User: The target is a winged helix-turn-helix transcriptional regulator from Oscillospiraceae, and the binder is a nanobody. How does the starting design sit?
Target sequence: MSELGDMPRISYPVSTLYRRMQRYLSRKLAEEGLPVEAGQLPALLHTYWHPGITQDGIAAGVGIDKGTAARALARLEELSLICRVPDEVDKRVRRIHLTEQGLAIRQQVMDIYSQMYEILYQGLSQQEIAQAAALLGQLSENMHRHLRDTCRGKRQP
Starting nanobody: QVQLQESGGGLEQAGDSLRLSCAASGLTDSSGSMGWFRQAPGKEREFVAYIYLKVGTAYYTNSVKGRFTISRDNAKNTVYLQMNSLKPEDTAVYYCARIPPFFGYFSEDNAEYWGQGTQVTVSS

Backbone model:
Amino acid sequence: MSELGDMPRISYPVSTLYRRMQRYLSRKLAEEGLPVEAGQLPALLHTYWHPGITQDGIAAGVGIDKGTAARALARLEELSLICRVPDEVDKRVRRIHLTEQGLAIRQQVMDIYSQMYEILYQGLSQQEIAQAAALLGQLSENMHRHLRDTCRGKRQP
Amino acid sequence: QVQLQESGGGLEQAGDSLRLSCAASGLTDSSGSMGWFRQAPGKEREFVAYIYLKVGTAYYTNSVKGRFTISRDNAKNTVYLQMNSLKPEDTAVYYCARIPPFFGYFSEDNAEYWGQGTQVTVSS
Repeated sequence: MSELGDMPRISYPVSTLYRRMQRYLSRKLAEEGLPVEAGQLPALLHTYWHPGITQDGIAAGVGIDKGTAARALARLEELSLICRVPDEVDKRVRRIHLTEQGLAIRQQVMDIYSQMYEILYQGLSQQEIAQAAALLGQLSENMHRHLRDTCRGKRQP
Repeated sequence: QVQLQESGGGLEQAGDSLRLSCAASGLTDSSGSMGWFRQAPGKEREFVAYIYLKVGTAYYTNSVKGRFTISRDNAKNTVYLQMNSLKPEDTAVYYCARIPPFFGYFSEDNAEYWGQGTQVTVSS
């Protein structure tokens, strides 16, 4: 820890960036007349790439706890953007599918993200963008691995 | 329909080299990232290396830095893993994966496509 003494800390810039992105997304969703909230977008987006993913799969992919994932999915289902279907083998498992309505807004949602990234990436080279993504990914995976190992150690001593 | 096919696995002696290939068919662009995970017997799958396809920048887990090199040939939609100075600890099934650009970084939970896996065995 002595080697970290004067190193810049990243937790504040990360949280500030997240909040500013959420404000942008909320504004754009409202302008487009889309009923989905910015906080629900990660679960919806994972479903676009992973039709039939389990509720636990959404939680893992988004990096949120199971209760938070369940609430986001319940809201998306209430909006008729997804449906939850019992797994054919284990009826207690729910698999997440897009509705026609969920599919119909996909391009609008992707366009909103493209516009946001055009703003975010101003002044950055392609190499700098790749570097930032890789560094943030490494940090996220370091924390994910720690949380996973600690939880499993306590559950299965 | 996108398919990833690994090749090049096999049995090697410690200190030897091996080159894995992952050919993507049906992939319509050179965006996002591709790379390798591995799973040793009785262990969880772990990240090995990945490359951003458009810019060519590569990243490695610490245990393989300086020994493994990932590269791509976008004309062939193929990614290669050159594994030098092999160790018995490198013994695993190696899985190729592709992450769409939207997810930003190479993560097991966000992989859109997976290969079938190729066995690499390193004896001492």

Advisor: All structures and outcomes here are computed, not measured: the effect of each swap is inferred from how a structure prediction model rates the interface. Numbering is sequential along each chain. In the modelled pose, the binder's CDR2 lies along a target helix, with Y52 on A130, Y59 on A134 and V55 on Q126. Y52 also hydrogen-bonds to the backbone of A134. CDR3 covers a second patch: P100, F102, F103 and E112 meet the target's W49, F102 also reaches L45 and Y113, and N110 hydrogen-bonds to H46. Y105 rests on G137 and D109 on A60. In the framework, E44 forms salt bridges with R148 and R152.

User: Is the T57L (CDR2) plus D109N (CDR3) variant worse at binding the target than the starting design?

Advisor: No, it is predicted to be better, and it becomes the current lead. T57 only grazes the target's Q127, while L57 rests on Q127 and Q131. N109 keeps D109's contact with A60. Leucine's larger, greasier side chain may help, but the two swaps come together, so neither earns sole credit.

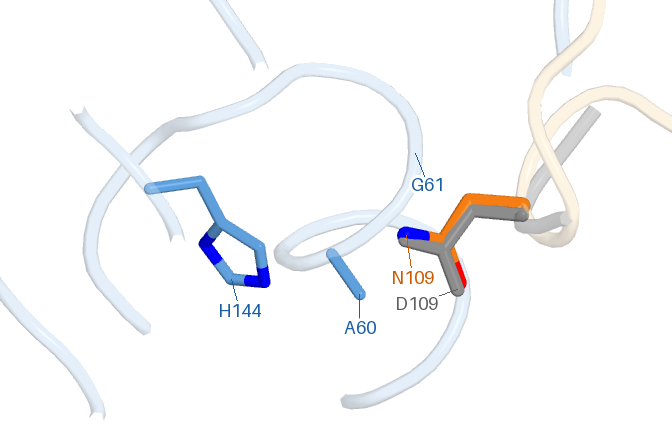
Close-up of D109N near target residues A60, G61 and H144, with the old side chain gray, the new one orange and the target blue. Only one of the repeated predictions is pictured each time, with dashes for its possible hydrogen bonds; a bond that most other predictions lack is treated as absent in the text.

User: Could P100N, F102L, Y105V and N110S, all in CDR3, give the binder a tighter hold on the target?

Advisor: No, a much looser hold is predicted, so the lead stays. In the lead, P100 and F102 cover W49, F102 also touches L45 and Y113, Y105 sits on G137, and N110 hydrogen-bonds to H46. The model can't place this variant reliably, so its new contacts can't be read. Replacing two aromatics with smaller side chains plausibly weakens the patch, though the four swaps can't be separated.

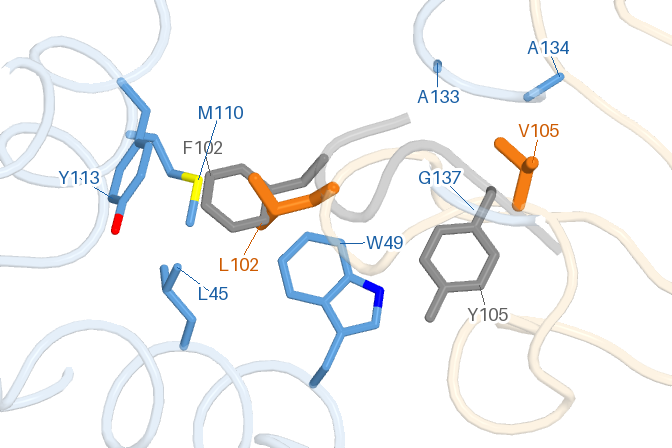
Close-up of F102L and Y105V, with target residues L45, W49, M110, Y113, A133, A134 and G137.

User: I would be grateful to learn whether the Y52I (CDR2) plus N109R (CDR3) variant is expected to keep, gain or lose binding to the target.

Advisor: It is likely to lose a great deal of binding, and the lead is unchanged. R109 does find new partners, a salt bridge with the target's E141 and a hydrogen bond to H144, but it leaves A60. I52 keeps A130 and loses both A134 contacts, including the hydrogen bond, which isoleucine's side chain cannot make. N110 also lets go of H46. The new charge pairing apparently doesn't repay those losses.

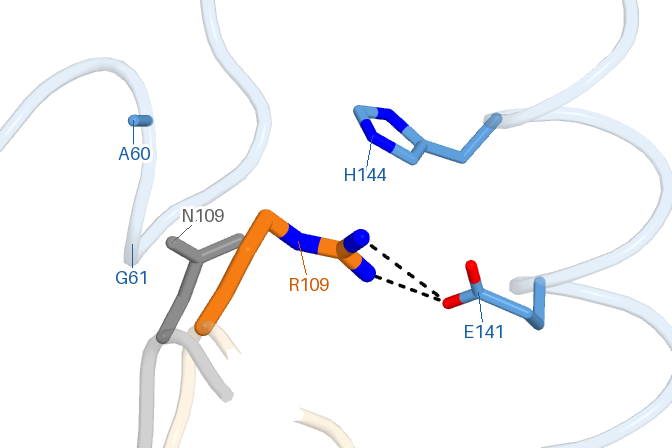
Close-up of N109R, with target residues A60, G61, E141 and H144.

User: Could you please describe how the Y52H plus Y59S variant, both in CDR2, fares against the current lead?

Advisor: It fares far worse, by prediction, and is not carried forward. Y52 holds A130 and A134, and Y59 also sits on A134; H52 and S59 have no steady contact with the target. E44 regains R148 and V55 picks up A130, but that seems too little to replace two large aromatics.

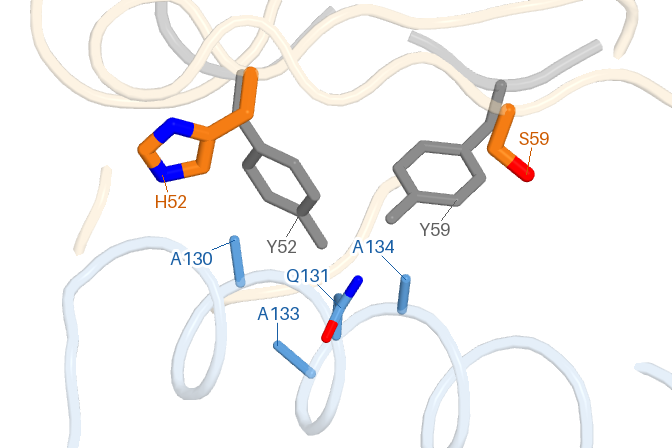
Close-up of Y52H and Y59S, with target residues A130, Q131, A133 and A134.

User: Can you tell me, please, whether binding gets worse or better with F102I and N109T in CDR3?

Advisor: Most likely neither: the prediction is about level, so the lead stays as it was. I102 still touches L45, W49 and Y113, and T109 still touches A60. This greasy pocket seems to accept a bulky non-aromatic side chain as well as phenylalanine.

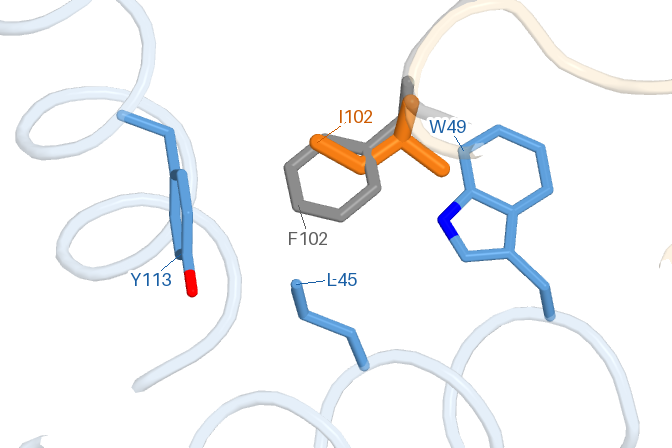
Close-up of F102I, with target residues L45, W49 and Y113.

User: Would Y50D (CDR2) with E112I (CDR3) be a gain or a loss for binding to the target?

Advisor: A loss, and a large one by prediction; the lead stands. Y50 only brushes A134, while E112 lies against W49. The variant has no dependable pose, so the contacts don't explain the result. Putting a negative charge where Y50 nears an alanine is one possible cause, but E112I can't be excluded.

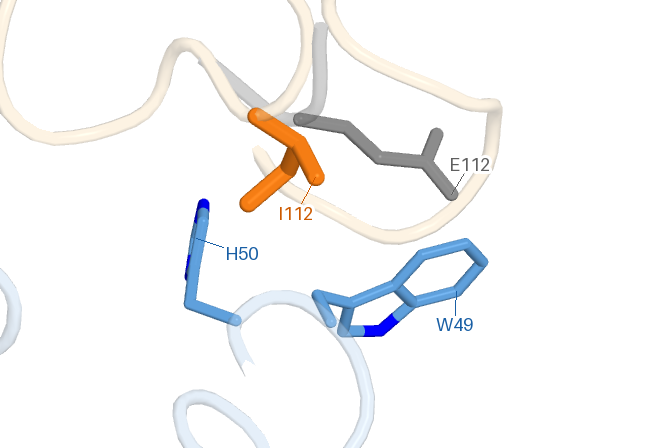
Close-up of E112I laid onto the earlier design's pose, with target residues W49 and H50.

User: Is the Y50M plus V55L variant, both in CDR2, worse at binding the target than the current lead?

Advisor: Yes, it is predicted to be worse, though not drastically, and the lead is kept. L55 stays on Q126 as V55 did, but M50 has no steady contact. The clearer damage is next door: Y52 loses its packing and hydrogen bond at A134, and K54 leaves Q126. E44 gains R148. The swaps may disturb the loop that presents Y52, but which one is responsible is unclear.

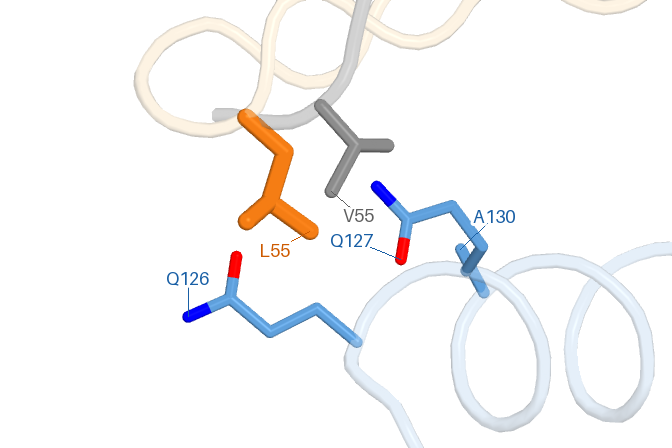
Close-up of V55L, with target residues Q126, Q127 and A130.

User: Could N110Y and A111V in CDR3 give the binder a tighter hold on the target?

Advisor: Yes, a tighter hold is predicted, and this variant becomes the current lead. N110 made one hydrogen bond to H46; Y110 instead lies against H46 and G61, and its side chain hydrogen-bonds to the backbone of G61. A111 barely met H50, whereas V111 hydrogen-bonds to H50 through its own backbone. Tyrosine's larger aromatic surface probably contributes, but the pair was changed together.

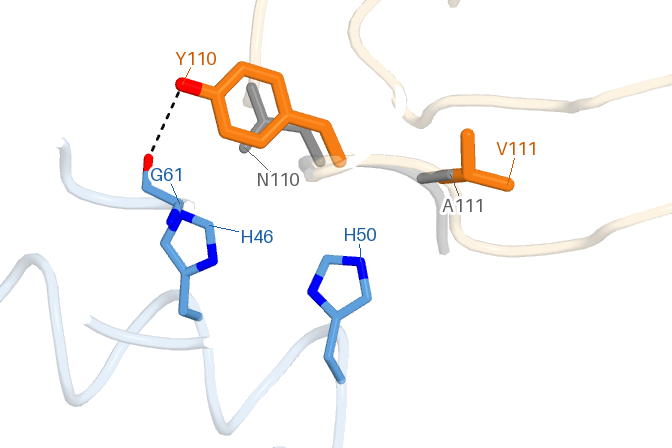
Close-up of N110Y and A111V, with target residues H46, H50 and G61.

User: I would be grateful to learn whether F102H plus N109A, in CDR3, is expected to keep, gain or lose binding.

Advisor: It is likely to lose binding, so the lead holds. F102 now touches L45, W49, M110 and Y113; H102 keeps only W49 and M110. N109 sits on A60 and G61, while A109 merely skims H46, H50 and G61. Histidine is more polar than phenylalanine or isoleucine, which may suit this greasy pocket less well.

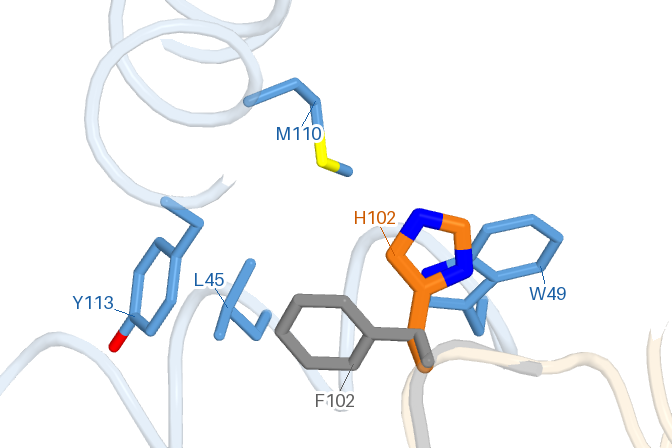
Close-up of F102H, with target residues L45, W49, M110 and Y113.

User: Could you please describe how L57F (CDR2) with F103V, G104M and Y105N (CDR3) fares against the current lead?

Advisor: It fares far worse, by prediction, and is dropped. L57 rests on Q127 and Q131, F103 on H46, W49 and H50, and Y105 on G137; G104 only grazes A133. No trustworthy pose emerges for the variant. Losing two CDR3 aromatics is a plausible reason, but the effect of L57F can't be singled out.

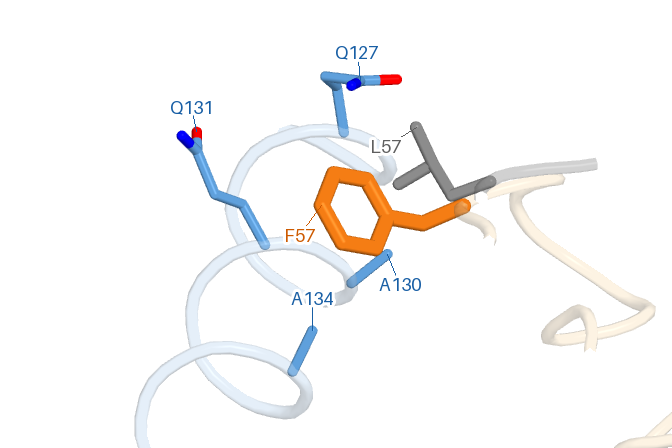
Close-up of L57F, with target residues Q127, A130, Q131 and A134.

User: Can you tell me, please, whether binding gets worse or better with Y52M and Y59R in CDR2, plus Y105F and N109D in CDR3?

Advisor: Worse, most likely, and by a wide margin, so the lead remains. Y52 holds A130 and A134, Y59 holds A134, Y105 holds G137, and N109 holds A60 and G61. The variant's own contacts are too uncertain to read. Three tyrosine hydroxyls disappear at once, which may matter, but no single swap can be blamed.

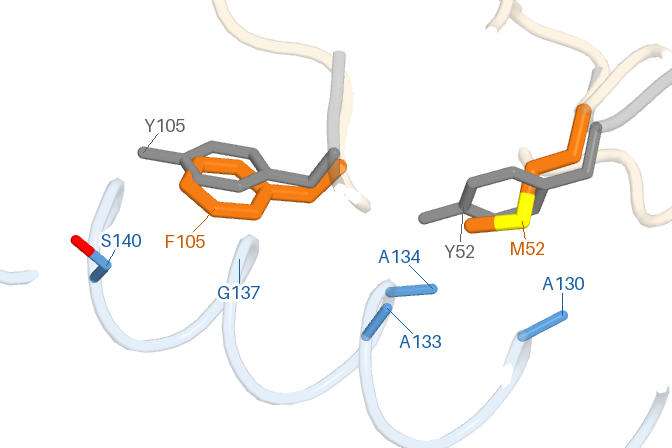
Close-up of Y52M and Y105F, with target residues A130, A133, A134, G137 and S140.

User: Would S33T (CDR1), K54S (CDR2), and I99V with E112Q (CDR3) be a gain or a loss for binding to the target?

Advisor: A gain, by prediction, and the four swaps are carried forward. Directly, they add little: positions 33 and 99 have no steady target contact before or after, S54 only skims Q126, and Q112 only skims W49 and H50. The improvement shows in their neighbors. Y52 adds a hydrogen bond to the backbone of A130, and Y105 now packs on and hydrogen-bonds to E141, though Y110 loses its bond to G61. How the swaps bring this about is not clear from the contacts.

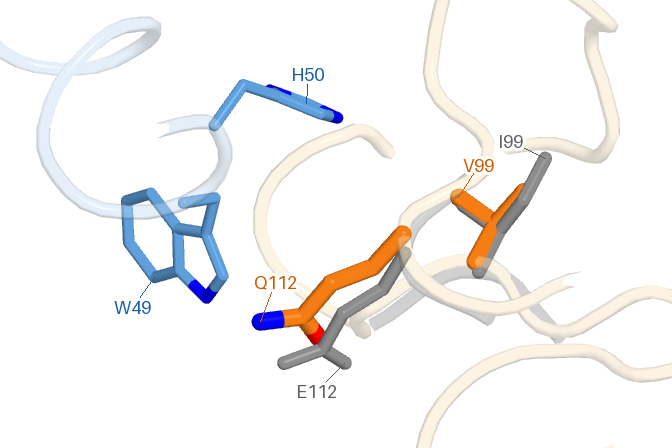
Close-up of E112Q and I99V, with target residues W49 and H50.

User: Is the variant with Y52S and L57V (CDR2), plus S107K and Y110D (CDR3), worse at binding the target than the current lead?

Advisor: Yes, it is predicted to be far worse, and the lead stays. Y52 bonds to the backbones of A130 and A134, L57 covers Q127 and Q131, S107 hydrogen-bonds to E141, and Y110 lies on H46 while its backbone bonds to H50. The variant has no reliable pose. K107 might have been expected to pair with acidic E141, but three contact residues shrink at the same time, which may outweigh that.

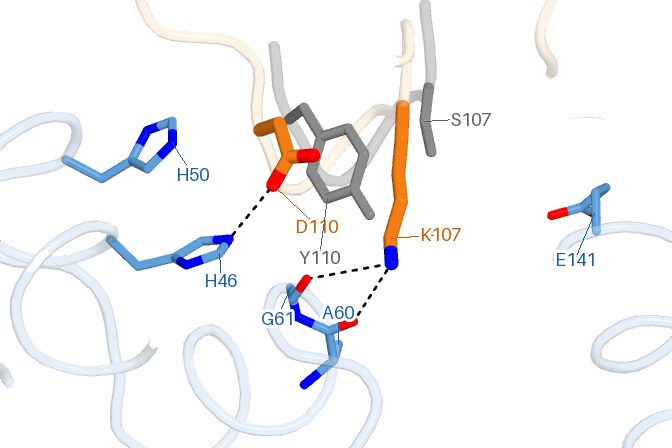
Close-up of Y110D and S107K, with target residues H46, H50, A60, G61 and E141.

User: Could V55I (CDR2) and F103L (CDR3) give the binder a tighter hold on the target?

Advisor: No, a far looser hold is predicted, and the lead is unchanged. I55 keeps Q126, but L103 keeps only W49, giving up H46 and H50. Y52 also loses both backbone hydrogen bonds and its packing on A134, while Y59 gains a bond to the backbone of Q131. Leucine lacks phenylalanine's flat aromatic face, which may suit H46 and W49 better.

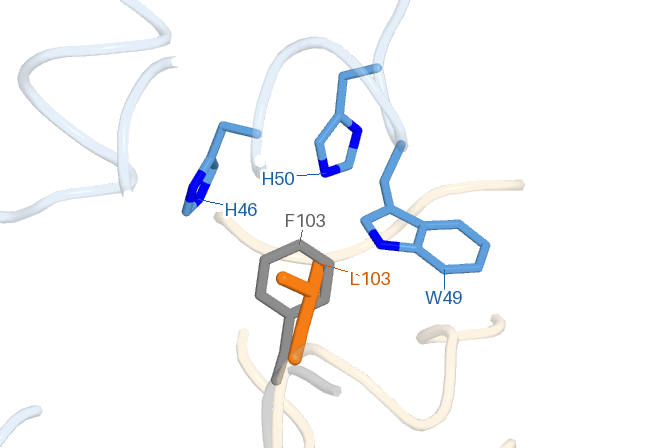
Close-up of F103L, with target residues H46, W49 and H50.

User: I would be grateful to learn whether Y52L plus Y59S, in CDR2, is expected to keep, gain or lose binding.

Advisor: It is likely to lose much of its binding, so the lead stands. L52 still touches A130 but loses A134 and both hydrogen bonds, as expected without a hydroxyl. S59 has no steady contact. Y105 and S107 also let go of E141, while Q112 gains a bond to the backbone of W49.

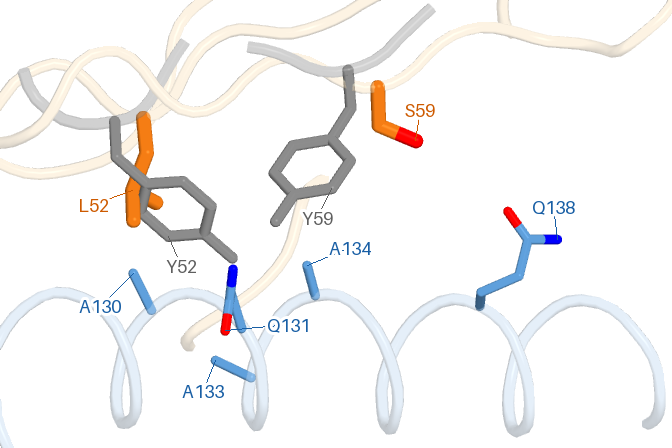
Close-up of Y52L and Y59S, with target residues A130, Q131, A133, A134 and Q138.

User: Could you please describe how L57V (CDR2) with Y110N (CDR3) fares against the current lead?

Advisor: It fares far worse, by prediction, and is set aside. L57 covers Q127 and Q131, and Y110 covers H46; both replacements are smaller, which may leave those residues less well covered. The pose is too uncertain to confirm that or to divide the blame.

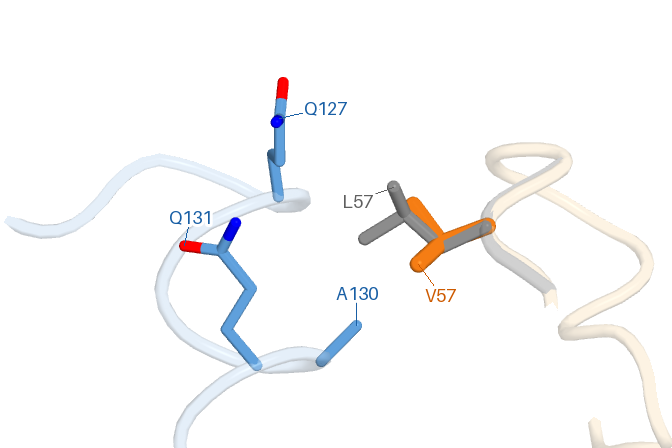
Close-up of L57V laid onto the earlier design's pose, with target residues Q127, A130 and Q131.

User: Which design ends up best, and what does this target want from a binder?

Advisor: The best is the lead carrying T57L, D109N, N110Y, A111V, S33T, K54S, I99V and E112Q, predicted to be far better than the start.
Final nanobody: QVQLQESGGGLEQAGDSLRLSCAASGLTDSSGTMGWFRQAPGKEREFVAYIYLSVGLAYYTNSVKGRFTISRDNAKNTVYLQMNSLKPEDTAVYYCARVPPFFGYFSENYVQYWGQGTQVTVSS

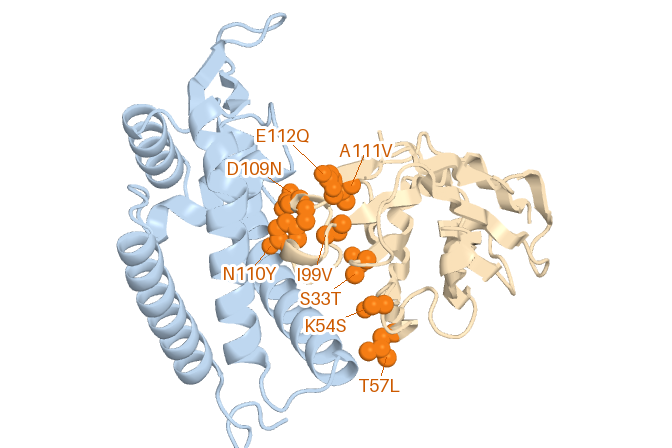
The whole final complex, with the target pale blue, the binder pale orange and the side chains that differ from the start as orange spheres.

User: And the lessons?

Advisor: Every variant combines swaps, so these are leanings, not isolated effects. On the A130/A134 helix, the predictions favor tyrosine at 52, where size and a hydroxyl both serve; I, H, M, S and L all appear in far worse variants. Y59 supports it on A134, and is best left alone. At 57, leucine suits Q127 and Q131, while F and V appear only in far worse company. V55 already serves Q126, and L or I there shows no benefit.

Around L45, W49 and Y113, position 102 wants a bulky, greasy side chain: F and I look equivalent, H less suitable. Keep F103 for H46, W49 and H50, and P100 for W49. Y105 is favored beside G137 and E141, with S107 also bonding to E141. Y110 suits H46 better than the smaller or charged choices seem to. At 109, a small polar N or T keeps A60; the salt bridge R gains with E141 doesn't rescue its variant. Above all, avoid trading the contact aromatics for small or polar side chains, and don't count on one new charge pair to make up for lost packing.